# Refining a nanobody against YyaQ

The target is the bacterial protein YyaQ: MNVAANKIGLPSGDEINIVNLKAKPEEIGSLRRIKGIYSAYHMDKEHWISVHLGEIEEALLWELVDESFYLTVKK

The starting nanobody, numbered sequentially along its chain, is: QVQLQESGGGLVQAGGSLRLSCAASGTTVSDGYFGWYRQAPGKEREFVATINSGGKTYYADSVKGRFTISRDNAKNTVYLQMNSLKPEDTAVYYCAVVAPTSSSSNIYDVYWGQGTQVTVSS

Structure prediction before any mutation:
């Protein structure tokens, strides 16, 4: 299944690569202001974000992956 | 399904070296975004190093110049060469990959290994 950019609110029909990551609900509003981070595609928007792999800074991607892992795995 | 198996951990004296391996199955290392993370007892997991599909690498400041991430596409394996090891490097090291959920999907997921213990004695 291919995801077009306009499915996450971008002004393009181009196909994009995304990863859905879990995030703290209180942080999602501010996270979505960062280029590359958007409302979750086909996931609970209160607890998930969609990250555009073509736009996101790689250091930030890995920070978000770490947080998603932390929120998912219960310490 | 994507699976990651870490190996190469162990006990080493300060100043020594180790090479960790992350063997991947169910994905190709040239297609994925691979990272190494570590977690010391009582601490939060921290980023160590990444390598992207184009071969570009990033490192945490604490390991820059000492650790090198690389990959071998023929063996479908990602490595972490750790030199000049310090007691502060003691942790469980985890490999992670951001990879497509299927070969034709542009939706990616995060897959984690089980971890390998690295202990650096002073």
């Amino acid at each position: 299944m291919n995801v077009a950019a306009n499915k996450i609110g971008l002004p393009s029909g181009d196909e994009i690569n995304i990863v859905n990551l879990k995030a703290k609900p209180e942080e999602i509003g501010s996270l979505r202001r960062i280029k590359g981070i958007y409302s979750a595609y086909h996931m609970d928007k209160e607890h998930w974000i969609s990250v555009h792999l073509g736009e996101i800074e790689e250091a930030l991607l890995w920070e978000l992956v770490d947080e998603s892992f932390y929120l998912t795995v219960k310490k | 399904q994507v699976q990651l198996q870490e190996s190469g951990g162990g006990l080493v004296q300060a100043g020594g070296s180790l090479r960790l391996s992350c063997a991947a199955s169910g994905t190709t290392v040239s297609d994925g975004y691979f990272g190494w993370y570590r977690q010391a007892p009582g601490k939060e997991r921290e980023f160590v190093a990444t390598i992207n599909s184009g071969g570009k690498t990033y490192y945490a400041d604490s390991v820059k110049g000492r650790f090198t991430i690389s990959r071998d596409n023929a063996k479908n394996t990602v490595y972490l060469q750790m030199n000049s090891l310090k007691p502060e490097d003691t942790a469980v090291y985890y490999c992670a990959v951001v990879a497509p959920t299927s070969s034709s999907s542009n939706i990616y997921d995060v897959y984690w290994g089980q971890g390998t213990q690295v202990t650096v004695s002073s």

All structures and effects described here come from computational prediction, not from measurement.

## CDR1 and the CDR3 backbone pairing

Round 1 tries Y33V/N106D. In CDR1, Tyr33 rests against the target's helical Trp62. In CDR3, Asn106 pairs its backbone with target Met1 and Ile18 and hydrogen-bonds to the backbone of Val3 and Ile16. The pair is expected to hurt, and the variant cannot be placed reliably. Aspartate lacks asparagine's side-chain hydrogen-bond donor, which may matter, though the lost ring could too.

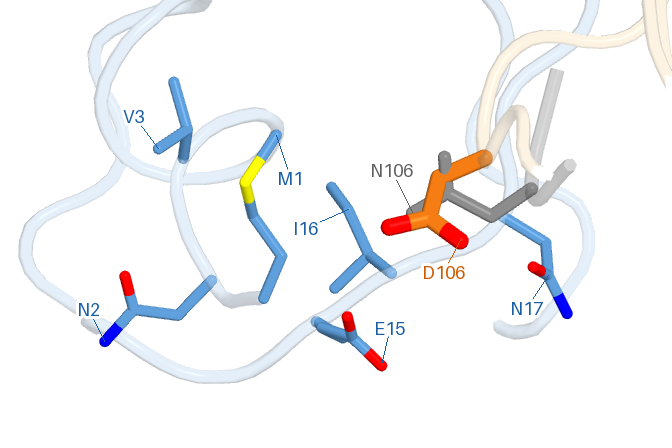
N106D near target Met1, Val3 and Ile16, with the old side chain gray, the new one orange and target residues blue. Only one of the repeated predictions is pictured each time, with dashes for its possible hydrogen bonds; the text goes by what most predictions agree on, which may be fewer bonds.

Round 2 makes G35A/Y108V. CDR1's Gly35 grazes target Trp62, while CDR3's Tyr108 lies against Asn17, Val19 and Leu53 and pairs its backbone with Ile18. Predicted affinity falls, with no dependable binding mode. Valine probably covers less of this largely nonpolar patch, and alanine may crowd position 35.

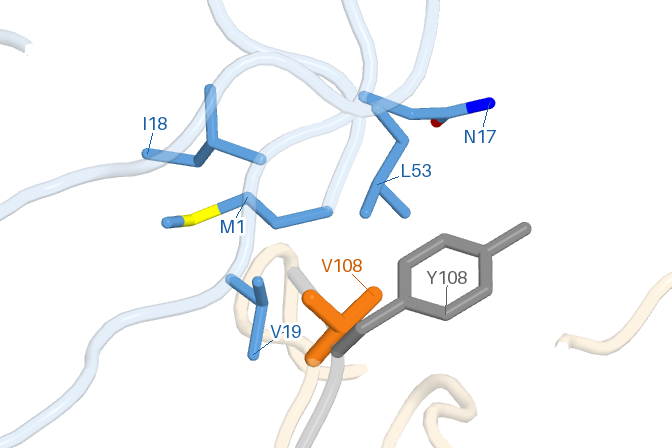
Y108V beside target Asn17, Ile18, Val19 and Leu53.

In round 3, V98G/N106D removes the CDR3 side chain touching target Val19 and again alters the bonding Asn106. The calculation disfavors it and leaves the complex uncertain. Aspartate is a recurring suspect, but glycine also sacrifices nonpolar surface.

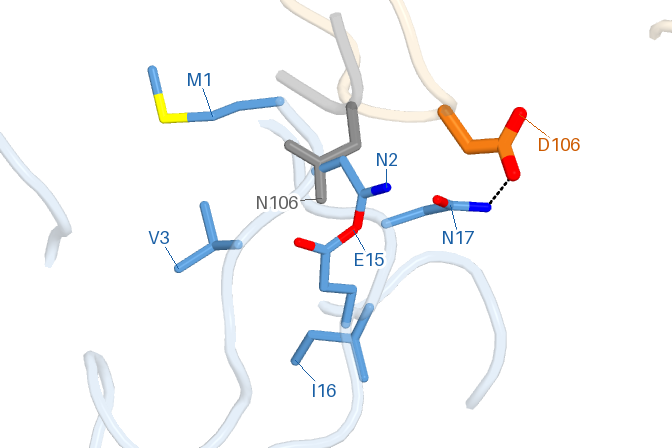
N106D among target Met1, Val3, Glu15 and Ile16.

Round 4, Y33V/Y108L, exchanges the rings on target Trp62 and Val19 for aliphatic side chains. It ranks worse and yields no trustworthy placement. Hydrophobicity alone may be insufficient where a broad, flat ring sat.

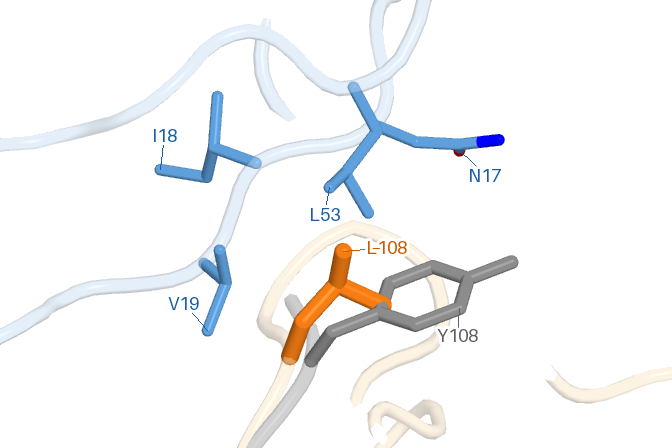
Y108L, overlaid on the earlier design's pose, near target Val19 and Leu53.

Round 5 combines Y58W/N106S. CDR2's Tyr58 has no consistent target contact, whereas Asn106 bonds to the target's backbone. Predicted affinity rises, and this becomes the baseline. Binder Trp58 now reaches target Glu58, and Tyr33 trades Trp62 for Leu53. Ser106 keeps the backbone pairing and also hydrogen-bonds to the backbone of Met1, Val3 and Ile16. A compact hydroxyl plausibly suits that site, although the larger ring at 58 may contribute.

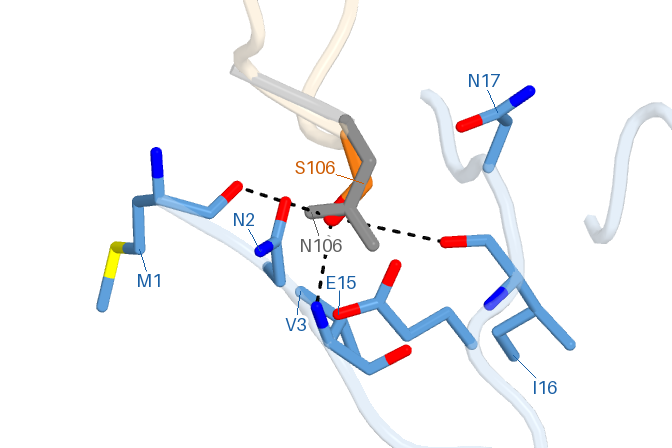
N106S with target Met1, Val3, Ile16 and Asn17.

Round 6 applies G35V/S106M to the glycine bordering target Trp62 and the newly installed, hydrogen-bonding serine. It ranks far worse, without a credible docking arrangement. Methionine cannot reproduce the hydroxyl's bonds, and both replacements add bulk where room may be scarce.

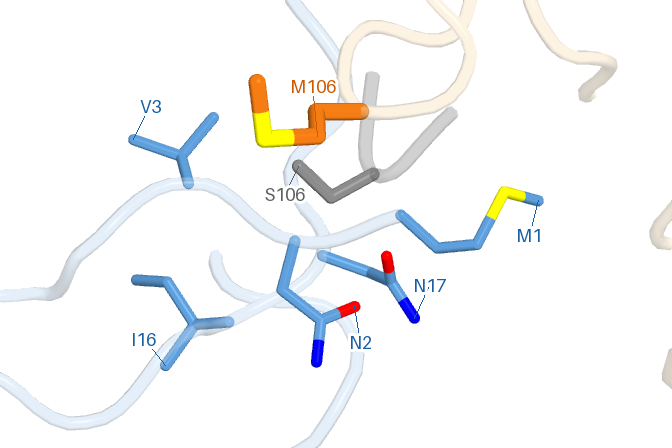
S106M near target Met1, Val3 and Ile16.

Round 7 tests A96S/S105P in CDR3, where Ala96 contacts target Trp62 and Ser105 only brushes Met1. This is expected to hurt greatly, and the model settles on no clear complex. Serine brings polarity to a nonpolar contact, while proline could distort the backbone next to the paired Ser106.

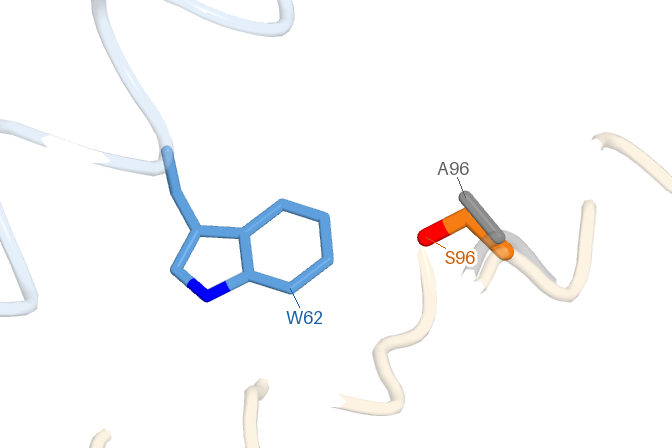
A96S, overlaid on the earlier design's pose, beside target Trp62.

## Around the target helix and back to CDR3

Round 8 introduces Y33K/F34G/I107L. In the baseline, Tyr33 touches target Leu53 and Glu58, Phe34 skims Trp62, and CDR3's Ile107 meets Met1 and Val3. The calculation favors the combination, and all three carry forward. Lys33 forms a salt bridge with Glu58 and lies along Leu61 and Trp62, Gly34 remains marginal, and Leu107 contacts Met1 and Ile18. Lysine seems well matched, offering a hydrocarbon stem to the nonpolar residues and a positive tip to the acid, but its effect is not isolated.

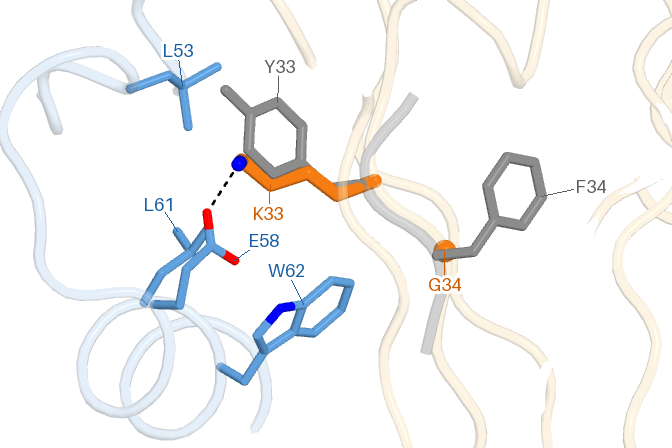
Y33K/F34G facing target Leu53, Glu58, Leu61 and Trp62.

Round 9, S53D/T101V, changes a CDR2 and a CDR3 residue, neither in regular contact with the target. The variant ranks better and becomes the baseline. Val101 still makes no lasting contact, and binder Asp53 sits near the similarly charged target Glu58. Framework Arg45 gains a hydrogen bond to the backbone of target Asp66. The replaced residues' own contacts do not explain the gain.

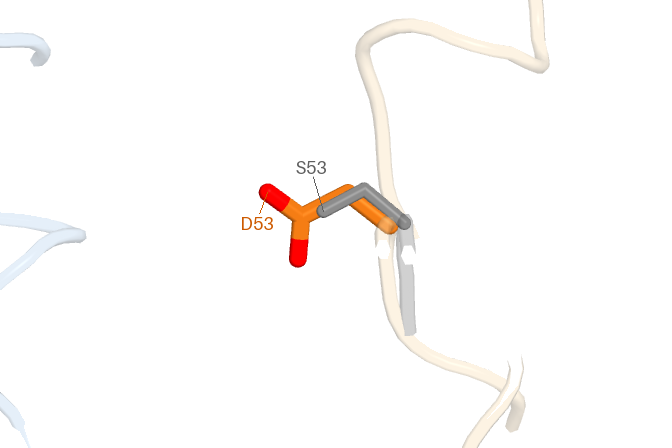
S53D, with no target residue close enough to be drawn.

Round 10 makes G34V/L107V, altering the glycine at the edge of target Trp62 and the leucine against Met1 and Ile18. Predicted affinity drops. Val34 stays peripheral, and Val107 keeps Met1 but loses Ile18, suggesting that the shorter side chain cannot span both.

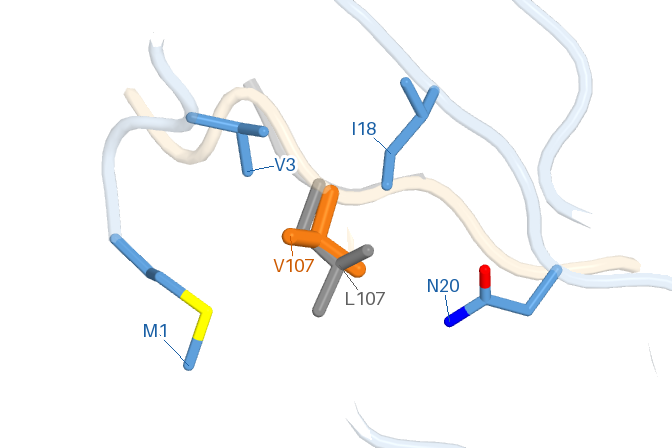
L107V near target Met1, Val3, Ile18 and Asn20.

Round 11 brings G34P/S105R/Y108V. Gly34 lies just beside target Trp62, Ser105 now hydrogen-bonds to Met1's backbone, and Tyr108 covers Val19 and Leu53. The calculation strongly disfavors the set and finds no reliable fit. A stiffened CDR1, a bulky charge at 105 and the missing ring are all possible causes.

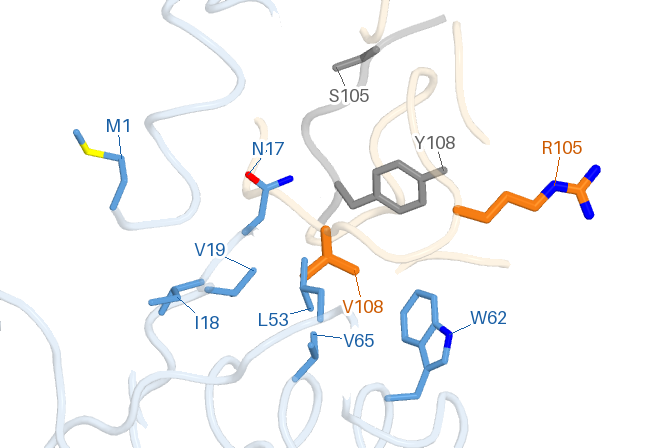
Y108V and S105R with target Met1, Ile18, Val19 and Trp62.

In round 12, G35I/Y108V replaces the other glycine near target Trp62, along with the ring over Val19. It ranks far worse, and its position on the target is unresolved. Enlarging Gly35 may again cause crowding, but that change never appears alone.

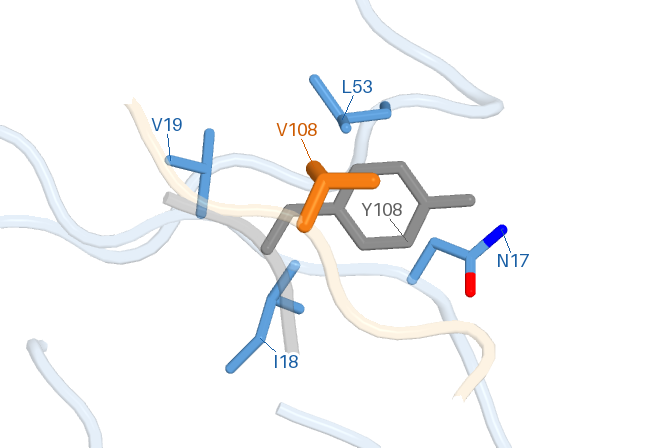
Y108V against target Asn17, Ile18, Val19 and Leu53.

Round 13 tries K33Y/V98M. Lys33 holds the salt bridge to target Glu58, and Val98 now touches Val19, Leu53 and Trp62. These replacements are expected to hurt. Tyr33 contacts Leu53, Leu61 and Trp62, and Met98 adds Leu61, but the salt bridge disappears, as does Arg45's bond to the Asp66 backbone. Extra nonpolar contact apparently does not repay those losses, even with binder Asp53 no longer near Glu58.

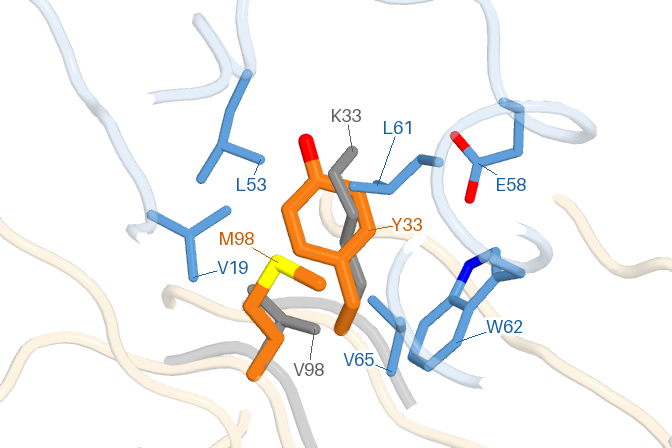
V98M and K33Y among target Val19, Leu53, Glu58, Leu61 and Trp62.

Round 14, K33S/G34Q, changes the lysine spanning target Glu58, Leu61 and Trp62, plus the glycine at Trp62's margin. Predicted affinity declines. Ser33 retains only Trp62, and Gln34 hardly engages it. Binder Asp53 again loses its proximity to Glu58, but forfeiting lysine's reach and charge probably matters more.

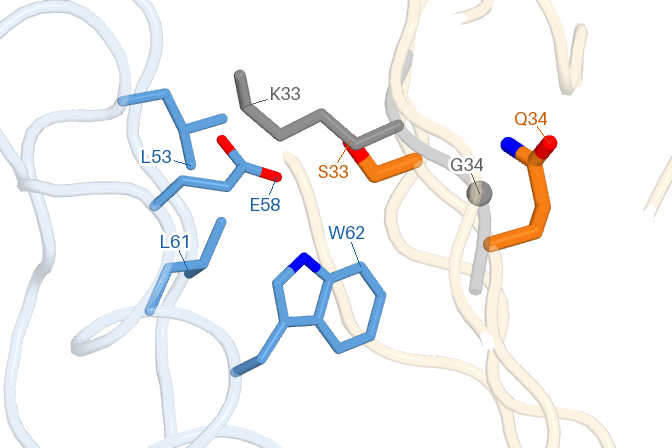
K33S/G34Q near target Leu53, Glu58, Leu61 and Trp62.

## CDR2 and the site around Val19

Round 15 pairs T50Y/S106D. CDR2's Thr50 sits against target Trp62, and Ser106 bonds to the backbone of Met1, Val3 and Ile16. The result ranks far worse. Tyr50 touches Glu58 and Trp62. Asp106 preserves the backbone pairing, but loses serine's other hydrogen bonds and puts negative charge near target Glu15. That mismatch is a likely cause and fits the earlier aspartate variants, though tyrosine's bulk may share the blame.

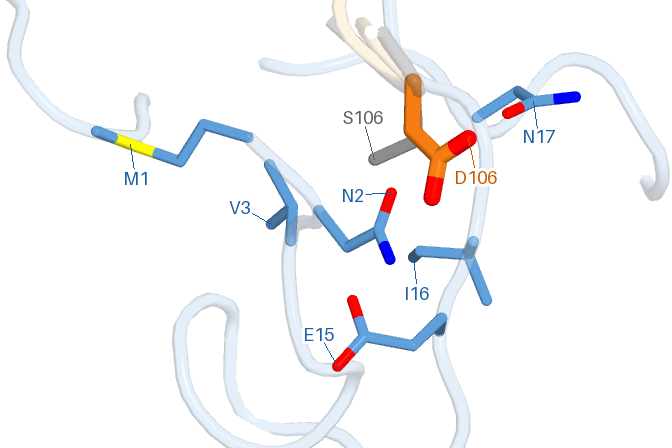
S106D beside target Met1, Val3, Glu15 and Ile16.

Round 16 makes L107F/Y108R, where leucine contacts target Met1 and Ile18 and tyrosine covers Val19 and Leu53. Predicted affinity falls sharply, and no convincing complex emerges. Arginine would bring charge onto a nonpolar patch, and phenylalanine may be too large for 107.

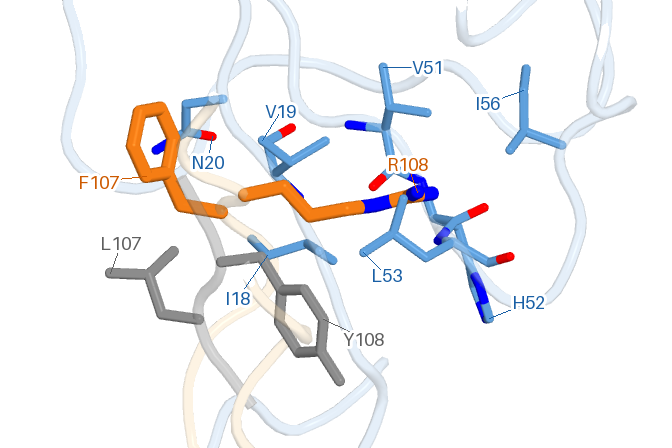
Y108R and L107F, overlaid on the earlier design's pose, near target Ile18, Val19 and Leu53.

Round 17 tests G34N/Y108T, replacing the glycine that skirts target Trp62 and the ring on Asn17, Val19 and Leu53. It is heavily disfavored by the calculation, with the binding mode left in doubt. Small, polar threonine is probably a poor stand-in for the ring, and asparagine's role is unknown.

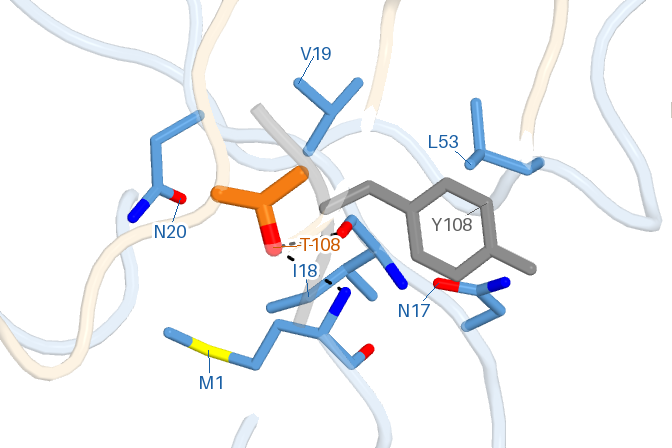
Y108T with target Asn17, Ile18, Val19 and Leu53.

Round 18 applies T50S/Y108F to the threonine against target Trp62 and the tyrosine over Val19 and Leu53. The pair is expected to help and joins the baseline. Ser50 hydrogen-bonds to Trp62 while staying against it, and Phe108 keeps tyrosine's contacts and backbone pairing. Framework Phe47 now touches Trp62, and Lys33 adds Leu53. The ring at 108 seems to need no hydroxyl, and the smaller serine may allow a closer fit around Trp62.

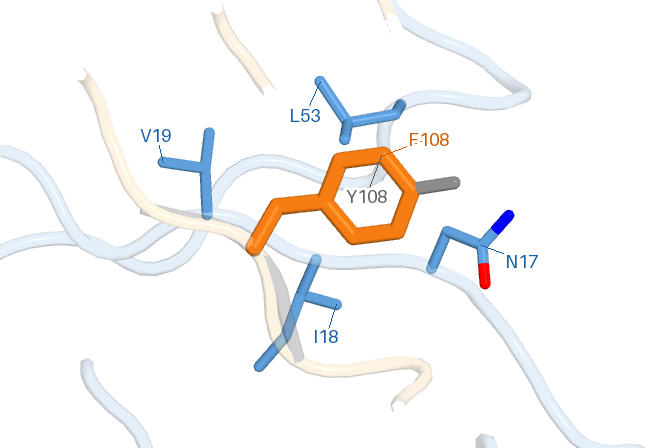
Y108F beside target Asn17, Ile18, Val19 and Leu53.

## The whole interface

The best design carries Y33K/F34G/T50S/S53D/Y58W/T101V/N106S/I107L/Y108F. It ranks far better than the start, and its interface is predicted with confidence.

Its sequence is: QVQLQESGGGLVQAGGSLRLSCAASGTTVSDGKGGWYRQAPGKEREFVASINDGGKTWYADSVKGRFTISRDNAKNTVYLQMNSLKPEDTAVYYCAVVAPVSSSSSLFDVYWGQGTQVTVSS

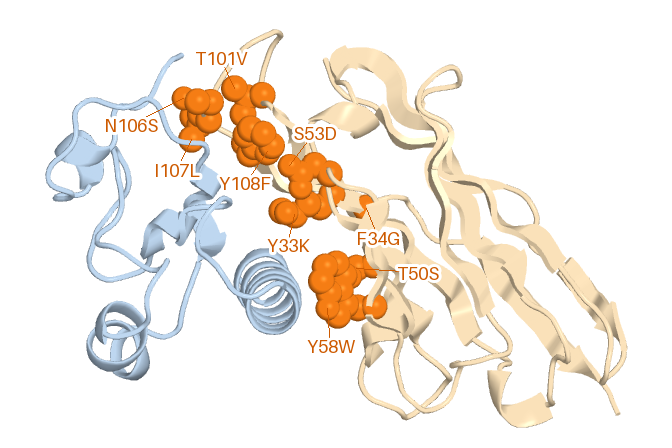
The final complex, with the target pale blue, the binder pale orange and side chains that differ from the start as orange spheres.

Because replacements always come in groups, preferences at single positions are inferences. In CDR3, the predictions favor backbone pairing with target Met1 and Ile18, supported by a small, neutral hydrogen-bond donor such as Ser106. They also favor leucine at 107, an aromatic ring at 108 over target Val19 and Leu53, and retaining the nonpolar Val98.

On the target helix, they favor a long, positive side chain at binder position 33, reaching Glu58 across Leu61 and Trp62. Small residues at 34, 35, 50 and 96 accompany the best predictions around Trp62, with binder Trp58 against target Glu58. The unchanged Tyr37, Arg45, Val110 and Trp112 together hold target Trp62, Val65, Asp66 and Phe69, with Arg45 forming a salt bridge to Asp66.

The predictions argue against an acid or a long nonpolar side chain at 106, losing the ring at 108, adding bulk at 34, 35 or 50, proline at 34 or 105, and giving up the charge at 33.